Substitutions in a minibinder against a Ferrimonas balearica DUF3718 protein

The binder covered a mostly helical surface on the DUF3718 domain-containing protein of Ferrimonas balearica, where a proline and a methionine lay among arginines and lysines. All structures and outcomes here were predicted, and none was measured.

Target sequence: MKAVALTAMISLGFIATSQAASVEFVPQDRSTATKLCIAAATMKPMQLRQAIKHQGLTEQSAVRAIDCNDENIATFAARYNPDRRSVRRLGVYAPQGTVTIQEQAQTHSDTPVVIALTGRYR

Starting binder sequence: SSLIELIIALANSPNPKFREVARKLAEYARRGDRARIYDALTEALEVFDDEDEDSEESETEDRIADAAYRLLDELDAQ

In silico complex, binder last:
Amino acid sequence: MKAVALTAMISLGFIATSQAASVEFVPQDRSTATKLCIAAATMKPMQLRQAIKHQGLTEQSAVRAIDCNDENIATFAARYNPDRRSVRRLGVYAPQGTVTIQEQAQTHSDTPVVIALTGRYR
Amino acid sequence: SSLIELIIALANSPNPKFREVARKLAEYARRGDRARIYDALTEALEVFDDEDEDSEESETEDRIADAAYRLLDELDAQ
Repeated sequence: MKAVALTAMISLGFIATSQAASVEFVPQDRSTATKLCIAAATMKPMQLRQAIKHQGLTEQSAVRAIDCNDENIATFAARYNPDRRSVRRLGVYAPQGTVTIQEQAQTHSDTPVVIALTGRYR
Repeated sequence: SSLIELIIALANSPNPKFREVARKLAEYARRGDRARIYDALTEALEVFDDEDEDSEESETEDRIADAAYRLLDELDAQ
């Protein structure tokens, strides 16, 4: 009984835990930009700030520097992050009209949507 | 002082986790313990992360969070 739990397969790759929204992110590399794209799509405000600072950036410099799957990181967060407060914190630094997608219908599928994720510095 | 104002706001919160952070912040501020002030501000924002976005206190908690973020930015700039 207890011994079976000792064989837990711990994946080295982190899979985003926001399965309630039926979205799973698969990072395509281990770059800083890709890590921050995952953070922007999944983390709560303080958690996200700490992830950004851990990489040596500020929220403002991250929004100015990073694209996620060819979208600005703030737009990407607005599309995928269920926490509106995180979206708002990044949105302050986004160019006007970059973060406009919040009003579109969300995915209502019970099947997880798998999104390959690549971050890139501009 | 913006730190004193934040401590008062946290101490008056209906959330006991915020009130506990207020006690820690007040003690660390009295001692001038900058590293522990930083850690307590971080703790306050972690409590804020755990709050429901739709809570009745959301406007007050947003103000608390904004003040804590500003203080962290000030501490980082020093």

The 78-residue binder faced this surface with its third and fourth helices and their connecting loop. Each step made substitutions in the best design so far, called the reference, and was judged against it.

Step 1 changed binder Leu45 to Ile and Leu72 to Trp. Leu45, in the third helix, had rested on target Met46, while Leu72, in the fourth, had grazed Met46 and Arg49. The pair left the predicted hold looser. Ile45 still met Met46 and Trp72 lay against target Arg49 and Gln50, but polar bonds elsewhere to Arg85 and the Met46 backbone disappeared, perhaps outweighing the added packing.

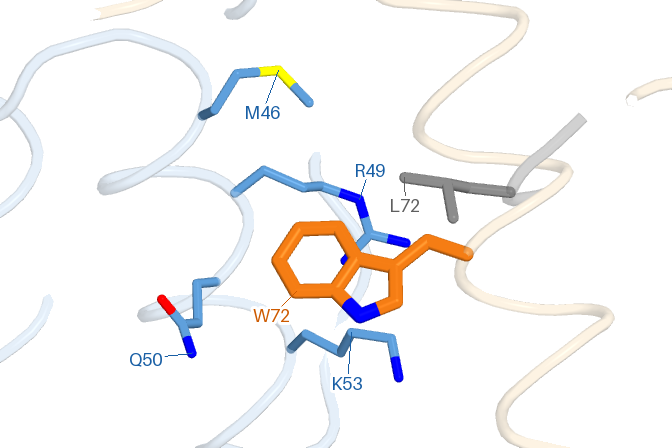
Leu72 to Trp near target Met46, Arg49 and Gln50, with the old side chain gray, the new orange and target residues blue. In every panel, a dashed line is a polar contact in that particular model; the text goes by what most predictions agree on, which may be fewer bonds.

Step 2 changed Asp49 to Pro and Glu53 to Gln. Asp49, in the third helix, had hydrogen-bonded to the target backbone at Met46 and Gln47, and loop residue Glu53 had paired with target Arg85. The variant was expected to bind far more weakly. It could not be placed reliably, plausibly because proline cannot reproduce the aspartate's bonds and both substitutions removed negative charge facing a basic surface.

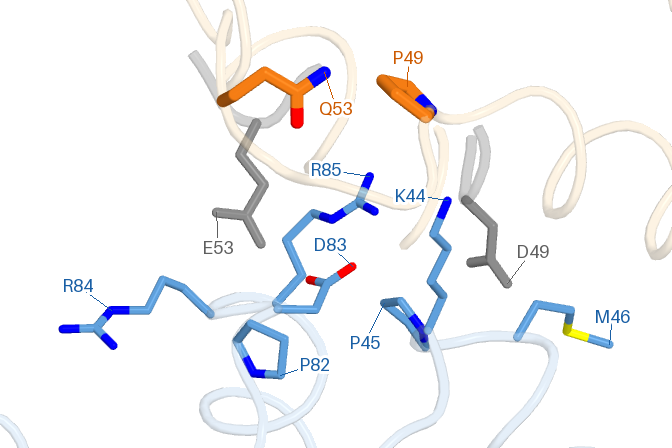
Asp49 to Pro and Glu53 to Gln, overlaid on the earlier pose near target Met46 and Arg85.

Step 3 changed Phe48 to Tyr in the third helix and Asp73 to Glu in the fourth. Phe48 had touched target Arg85, and Asp73 had formed a salt bridge with Arg49. Predicted binding was greatly improved, and this variant became the reference. Tyr48 added packing against target Pro45, and Glu73 hydrogen-bonded to Tyr93 despite approaching the like-charged Glu59. Binder Tyr38 and Asp62 gained bonds to target Arg49 and Arg84, respectively, though Glu53 lost its salt bridge. The longer reach of either new side chain may have helped.

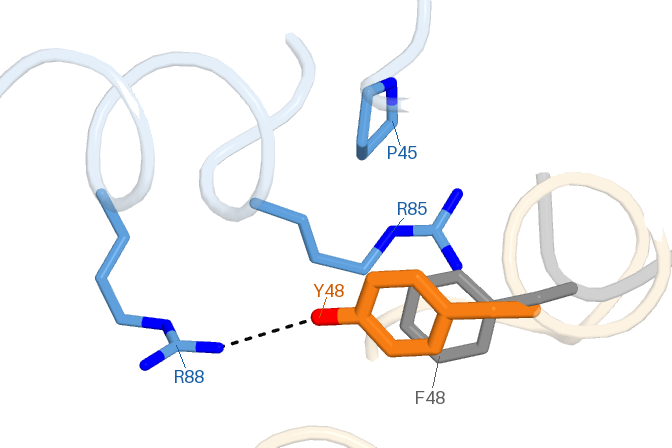
Phe48 to Tyr beside target Pro45, Arg85 and Arg88.

Step 4 changed Glu51 to Ser in the loop and Tyr69 to Phe in the fourth helix. The Glu51 backbone had bonded to target Arg85, while Tyr69 had bonded to the Pro45 backbone and leaned on Arg49 and Arg89. With both present, the modelled hold tightened, and both were carried forward. Ser51 only brushed Arg85, whereas Phe69 nestled against target Pro45, Met46, Arg49 and Arg89. Losing the hydroxyl may have let the ring settle onto the nonpolar patch, although its contribution was not isolated.

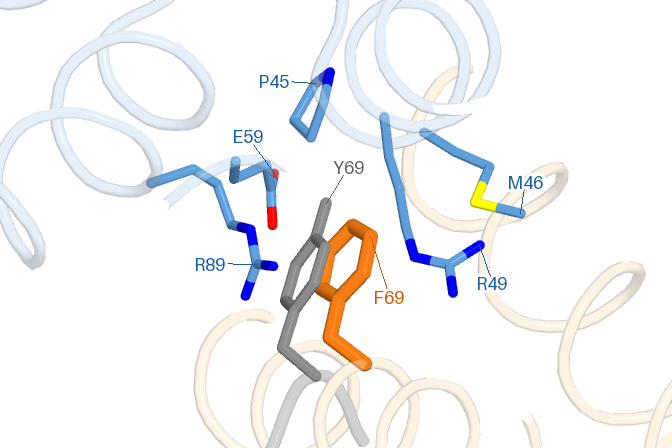
Tyr69 to Phe among target Pro45, Met46, Arg49 and Arg89.

Step 5 changed Leu45 to Tyr and Tyr48 to Thr. The leucine had covered target Met46, and the tyrosine Pro45 and Arg85. The computed binding outlook was strongly negative. No dependable arrangement emerged, so crowding at 45 and lost ring packing at 48 remained conjectures.

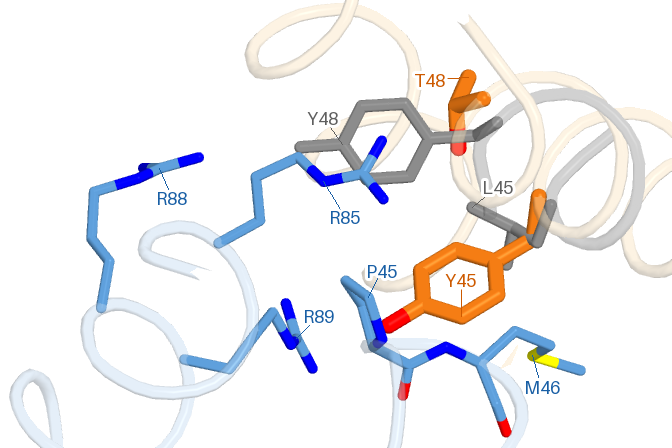
Leu45 to Tyr and Tyr48 to Thr, overlaid on the earlier pose near target Pro45, Met46 and Arg85.

Step 6 changed Glu46 to Ala and Tyr48 to Trp, both in the third helix. Glu46 had skimmed target Met46 and Gln50, and Tyr48 had lain against Pro45 and Arg85. These left the predicted hold much looser. Ala46 made no lasting contact and Trp48 kept the tyrosine's partners, but binder Thr42 and Asp49 lost packing. The larger ring may have unseated its neighbours.

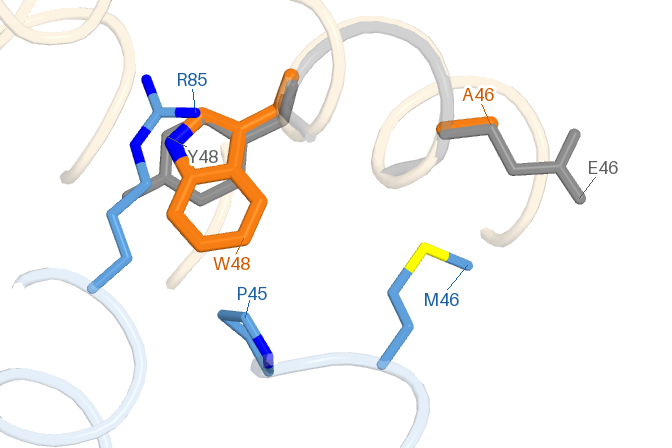
Tyr48 to Trp and Glu46 to Ala near target Pro45, Met46 and Arg85, with the old binder overlaid on the new pose.

Step 7 changed Asp66 to Gln and Leu72 to Gln, both in the fourth helix. Asp66 had paired with target Arg88, and Leu72 had rested on Arg49. The variant was expected to bind much more weakly. The glutamines hydrogen-bonded to target Arg89 and Arg49, respectively, possibly a poor exchange for a salt bridge and nonpolar packing.

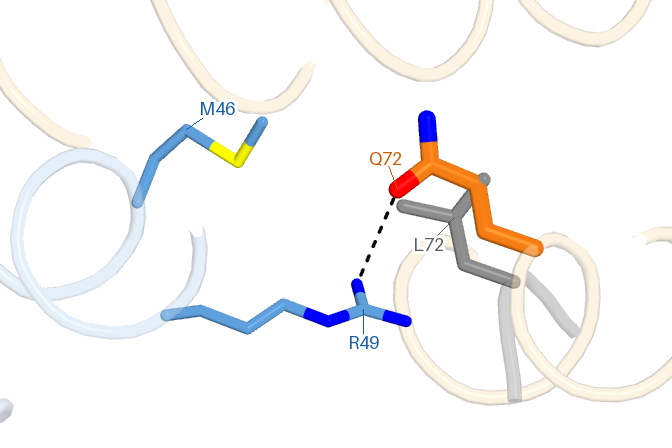
Leu72 to Gln beside target Met46 and Arg49.

Step 8 changed Leu45 to Asp and Asp76 to Leu. Leu45 had touched target Met46, and Asp76, in the fourth helix, had formed salt bridges with Arg49 and Lys53. Predicted binding was severely impaired. The binder shifted, with Asp45 against Met46 and Leu76 lacking a steady partner. Placing a charge against methionine was probably costly, since a carboxylate prefers water.

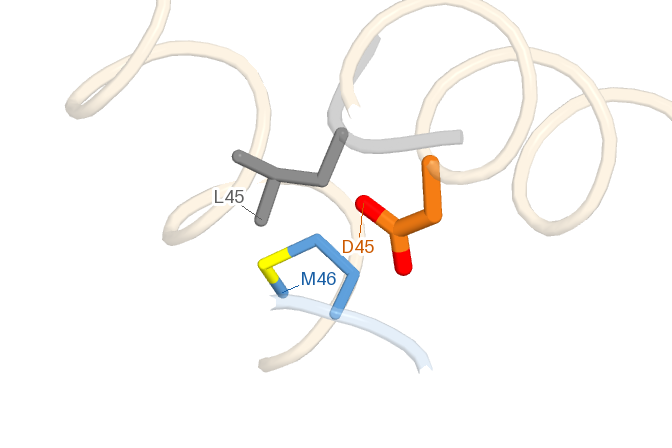
Leu45 to Asp beside target Met46.

Step 9 changed Asp62 to Ser and Asp76 to Leu. Asp62, in the fourth helix, had paired with target Arg84, and Asp76 with Arg49 and Lys53. With both present, the modelled hold stayed about the same, and the reference was kept. In a shifted pose, Ser62 grazed target Arg89 and Leu76 again found no steady partner. Those salt bridges thus seemed dispensable, pointing to Asp45 as the likelier liability in step 8.

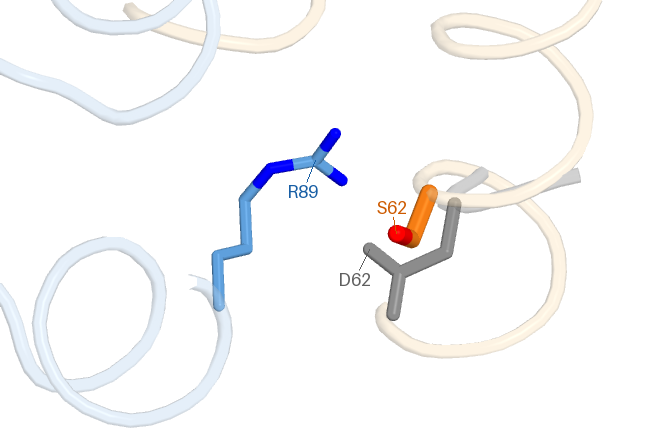
Asp62 to Ser near target Arg89, with the old binder overlaid on the new pose.

Step 10 changed Asp62 to Asn and Asp76 to Glu, replacing the same partners of target Arg84, Arg49 and Lys53. The computed outlook was roughly neutral, and neither substitution was retained. Asn62 lightly touched target Arg85 and Arg88, while Glu76 paired with Arg49 and lay against Lys53. Both positions again appeared tolerant, perhaps because water competes for exposed charges.

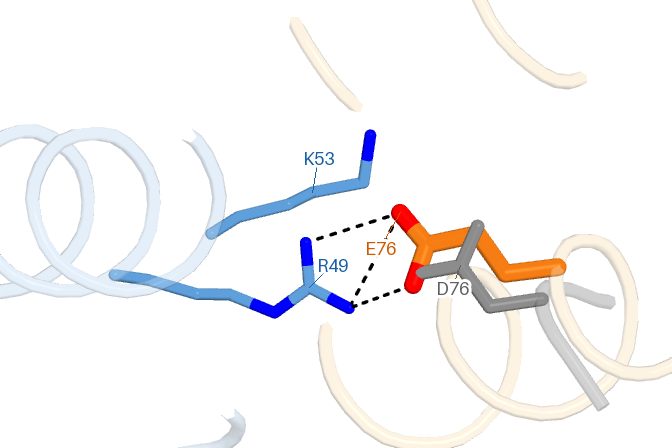
Asp76 to Glu beside target Arg49 and Lys53.

Step 11 changed Leu45 to Ile and Asp76 to Glu. Leu45 had met target Met46, and Asp76 had bridged Arg49 and Lys53. The pair left the predicted hold far looser. Both new residues kept those partners, but binder Asp49 lost its bond to the target Gln47 backbone. Since Glu76 had been tolerated in step 10, suspicion fell on isoleucine, whose branching near the backbone may have fitted poorly.

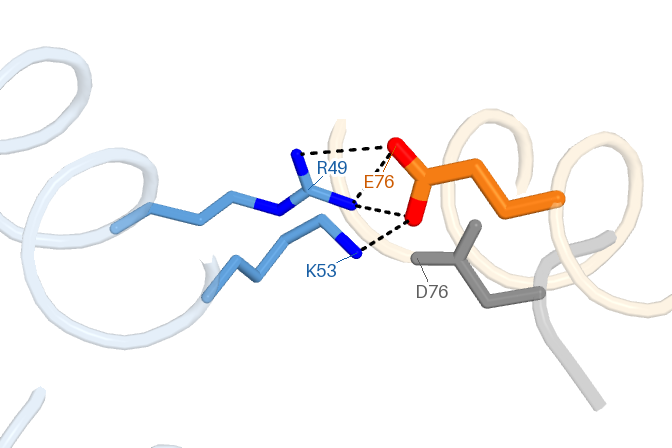
Asp76 to Glu with target Arg49 and Lys53.

Step 12 changed Asp49 to Val and Phe69 to Gly. Asp49 had bonded to the target backbone at Met46 and Gln47, and Phe69 had contacted Pro45, Met46, Arg49 and Arg89. Far weaker binding was expected of this variant. Its placement was uncertain, presumably because valine offers no side-chain hydrogen bonds and glycine nothing to replace the ring.

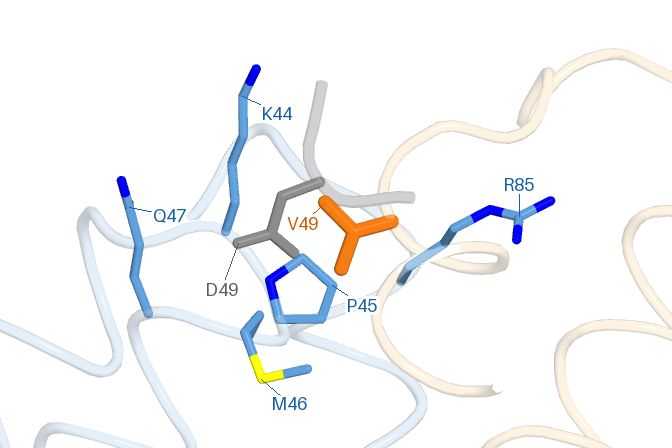
Asp49 to Val near target Lys44, Pro45, Met46 and Gln47.

Step 13 changed Tyr48 to Glu and Leu72 to Arg. Tyr48 had leaned on target Pro45 and Arg85, and Leu72 on Arg49. Predicted binding was greatly impaired. The binder adopted a different pose, with Glu48 just reaching target Arg49 and Arg72 bonding to the backbone of Val92 and Ala94. Loss of the ring, repulsion between arginines, or both could have displaced it.

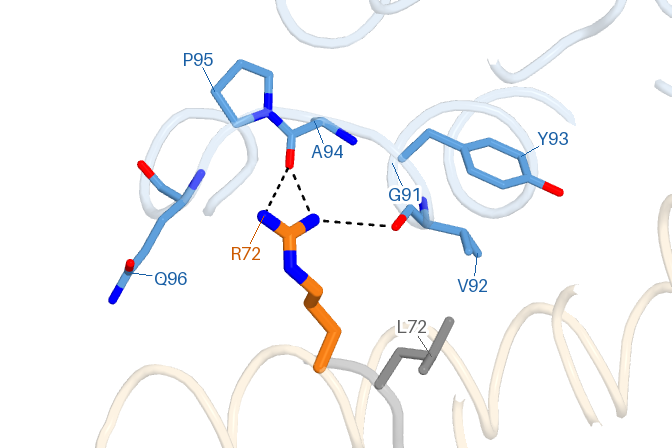
Leu72 to Arg near target Val92, Tyr93 and Ala94, with the old binder overlaid on the new pose.

Step 14 changed Tyr38 to Gln and Leu45 to Ile, both in the third helix. Tyr38 had brushed target Arg49 and Lys53, and Leu45 had covered Met46. With both present, the modelled hold loosened sharply. Gln38 made no lasting contact and Ile45 stayed on Met46, but binder Phe69 left that methionine and Asp49 lost its bond to target Gln47. Isoleucine again seemed to disturb nearby contacts, though Gln38 may have contributed.

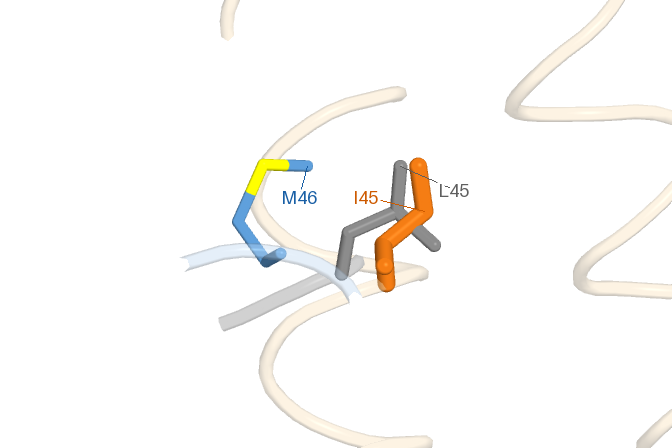
Leu45 to Ile beside target Met46.

Step 15 changed Asp66 to Trp and Asp76 to Glu. Asp66 had paired with target Arg88, and Asp76 with Arg49 and Lys53. The computed outlook was strongly negative. Trp66 lay against target Arg49 and Arg89, and Glu76 bridged only to Lys53. Together with step 7, this suggested that the charge at 66 mattered.

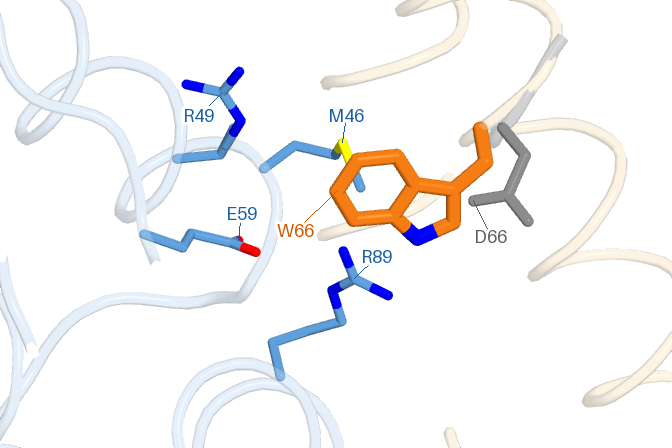
Asp66 to Trp near target Arg49 and Arg89, with the old binder overlaid on the new pose.

Step 16 changed Thr42 to Ser, in the third helix, and Phe69 to Tyr. Both old residues had pressed against target Met46. The substitutions left the predicted hold much looser. Ser42 scarcely reached the methionine, and Tyr69 gave it up while bonding to the target Pro45 backbone. Thinner coverage of Met46 was a likely cause, consistent with step 4.

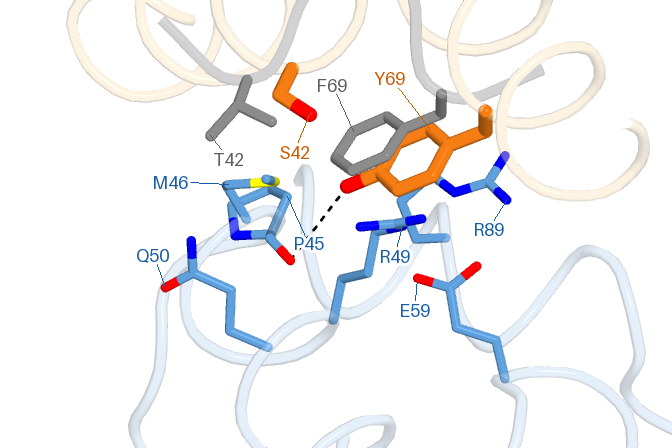
Phe69 to Tyr and Thr42 to Ser near target Pro45, Met46 and Arg49.

Step 17 changed Phe69 to Met and Glu73 to His. Phe69 had contacted target Pro45, Met46, Arg49 and Arg89, and Glu73 in this reference had paired with Arg89. The variant was expected to bind far more weakly. Met69 retained only Pro45 and Arg89, and His73 merely grazed Arg49. Reduced packing and the missing salt bridge may both have counted.

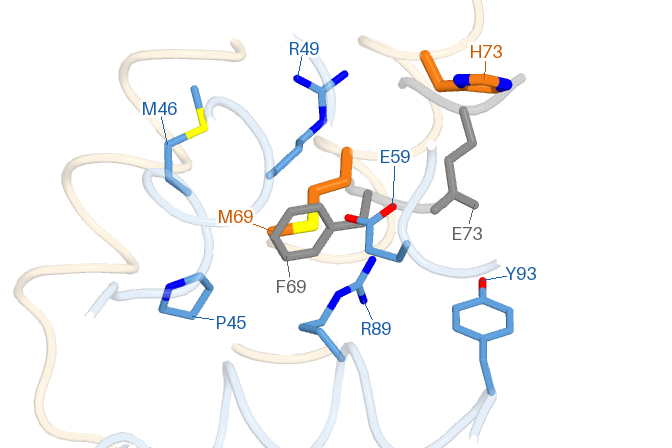
Phe69 to Met and Glu73 to His near target Pro45, Met46, Arg49 and Arg89.

The best design overall was the step 4 variant, carrying Phe48 to Tyr, Glu51 to Ser, Tyr69 to Phe and Asp73 to Glu. It was predicted to bind far better than the start, with a confidently modelled interface.

Final binder sequence: SSLIELIIALANSPNPKFREVARKLAEYARRGDRARIYDALTEALEVYDDSDEDSEESETEDRIADAAFRLLEELDAQ

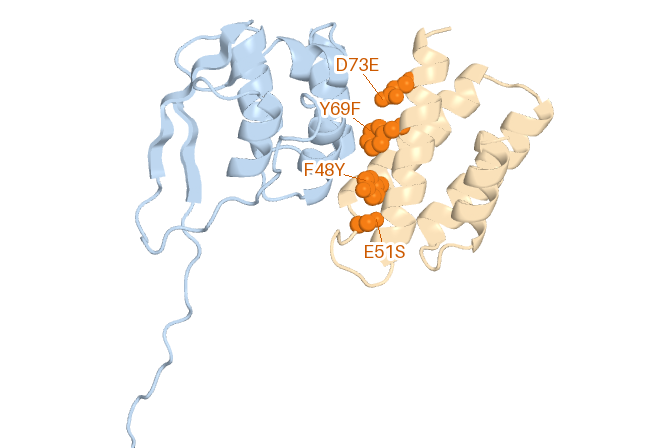
The final complex, with the target pale blue, the binder pale orange and side chains differing from the start as orange spheres.

The predictions favored close packing around target Pro45 and Met46, supplied by binder Thr42, leucine at 45, tyrosine at 48 and phenylalanine at 69. They also favored aspartate at 49 to bond with the target backbone, acids at 66 and 73 facing target Arg88 and Arg89, and leucine at 72 against Arg49. Binder positions 62 and 76 appeared more forgiving. Because substitutions came in pairs, these individual preferences remained inferences. The choices to avoid, by prediction, were isoleucine, tyrosine or aspartate at 45, tryptophan or a nonaromatic residue at 48, loss of the ring at 69, bulky or polar replacements at 72, and removal of the acids at 49 and 66.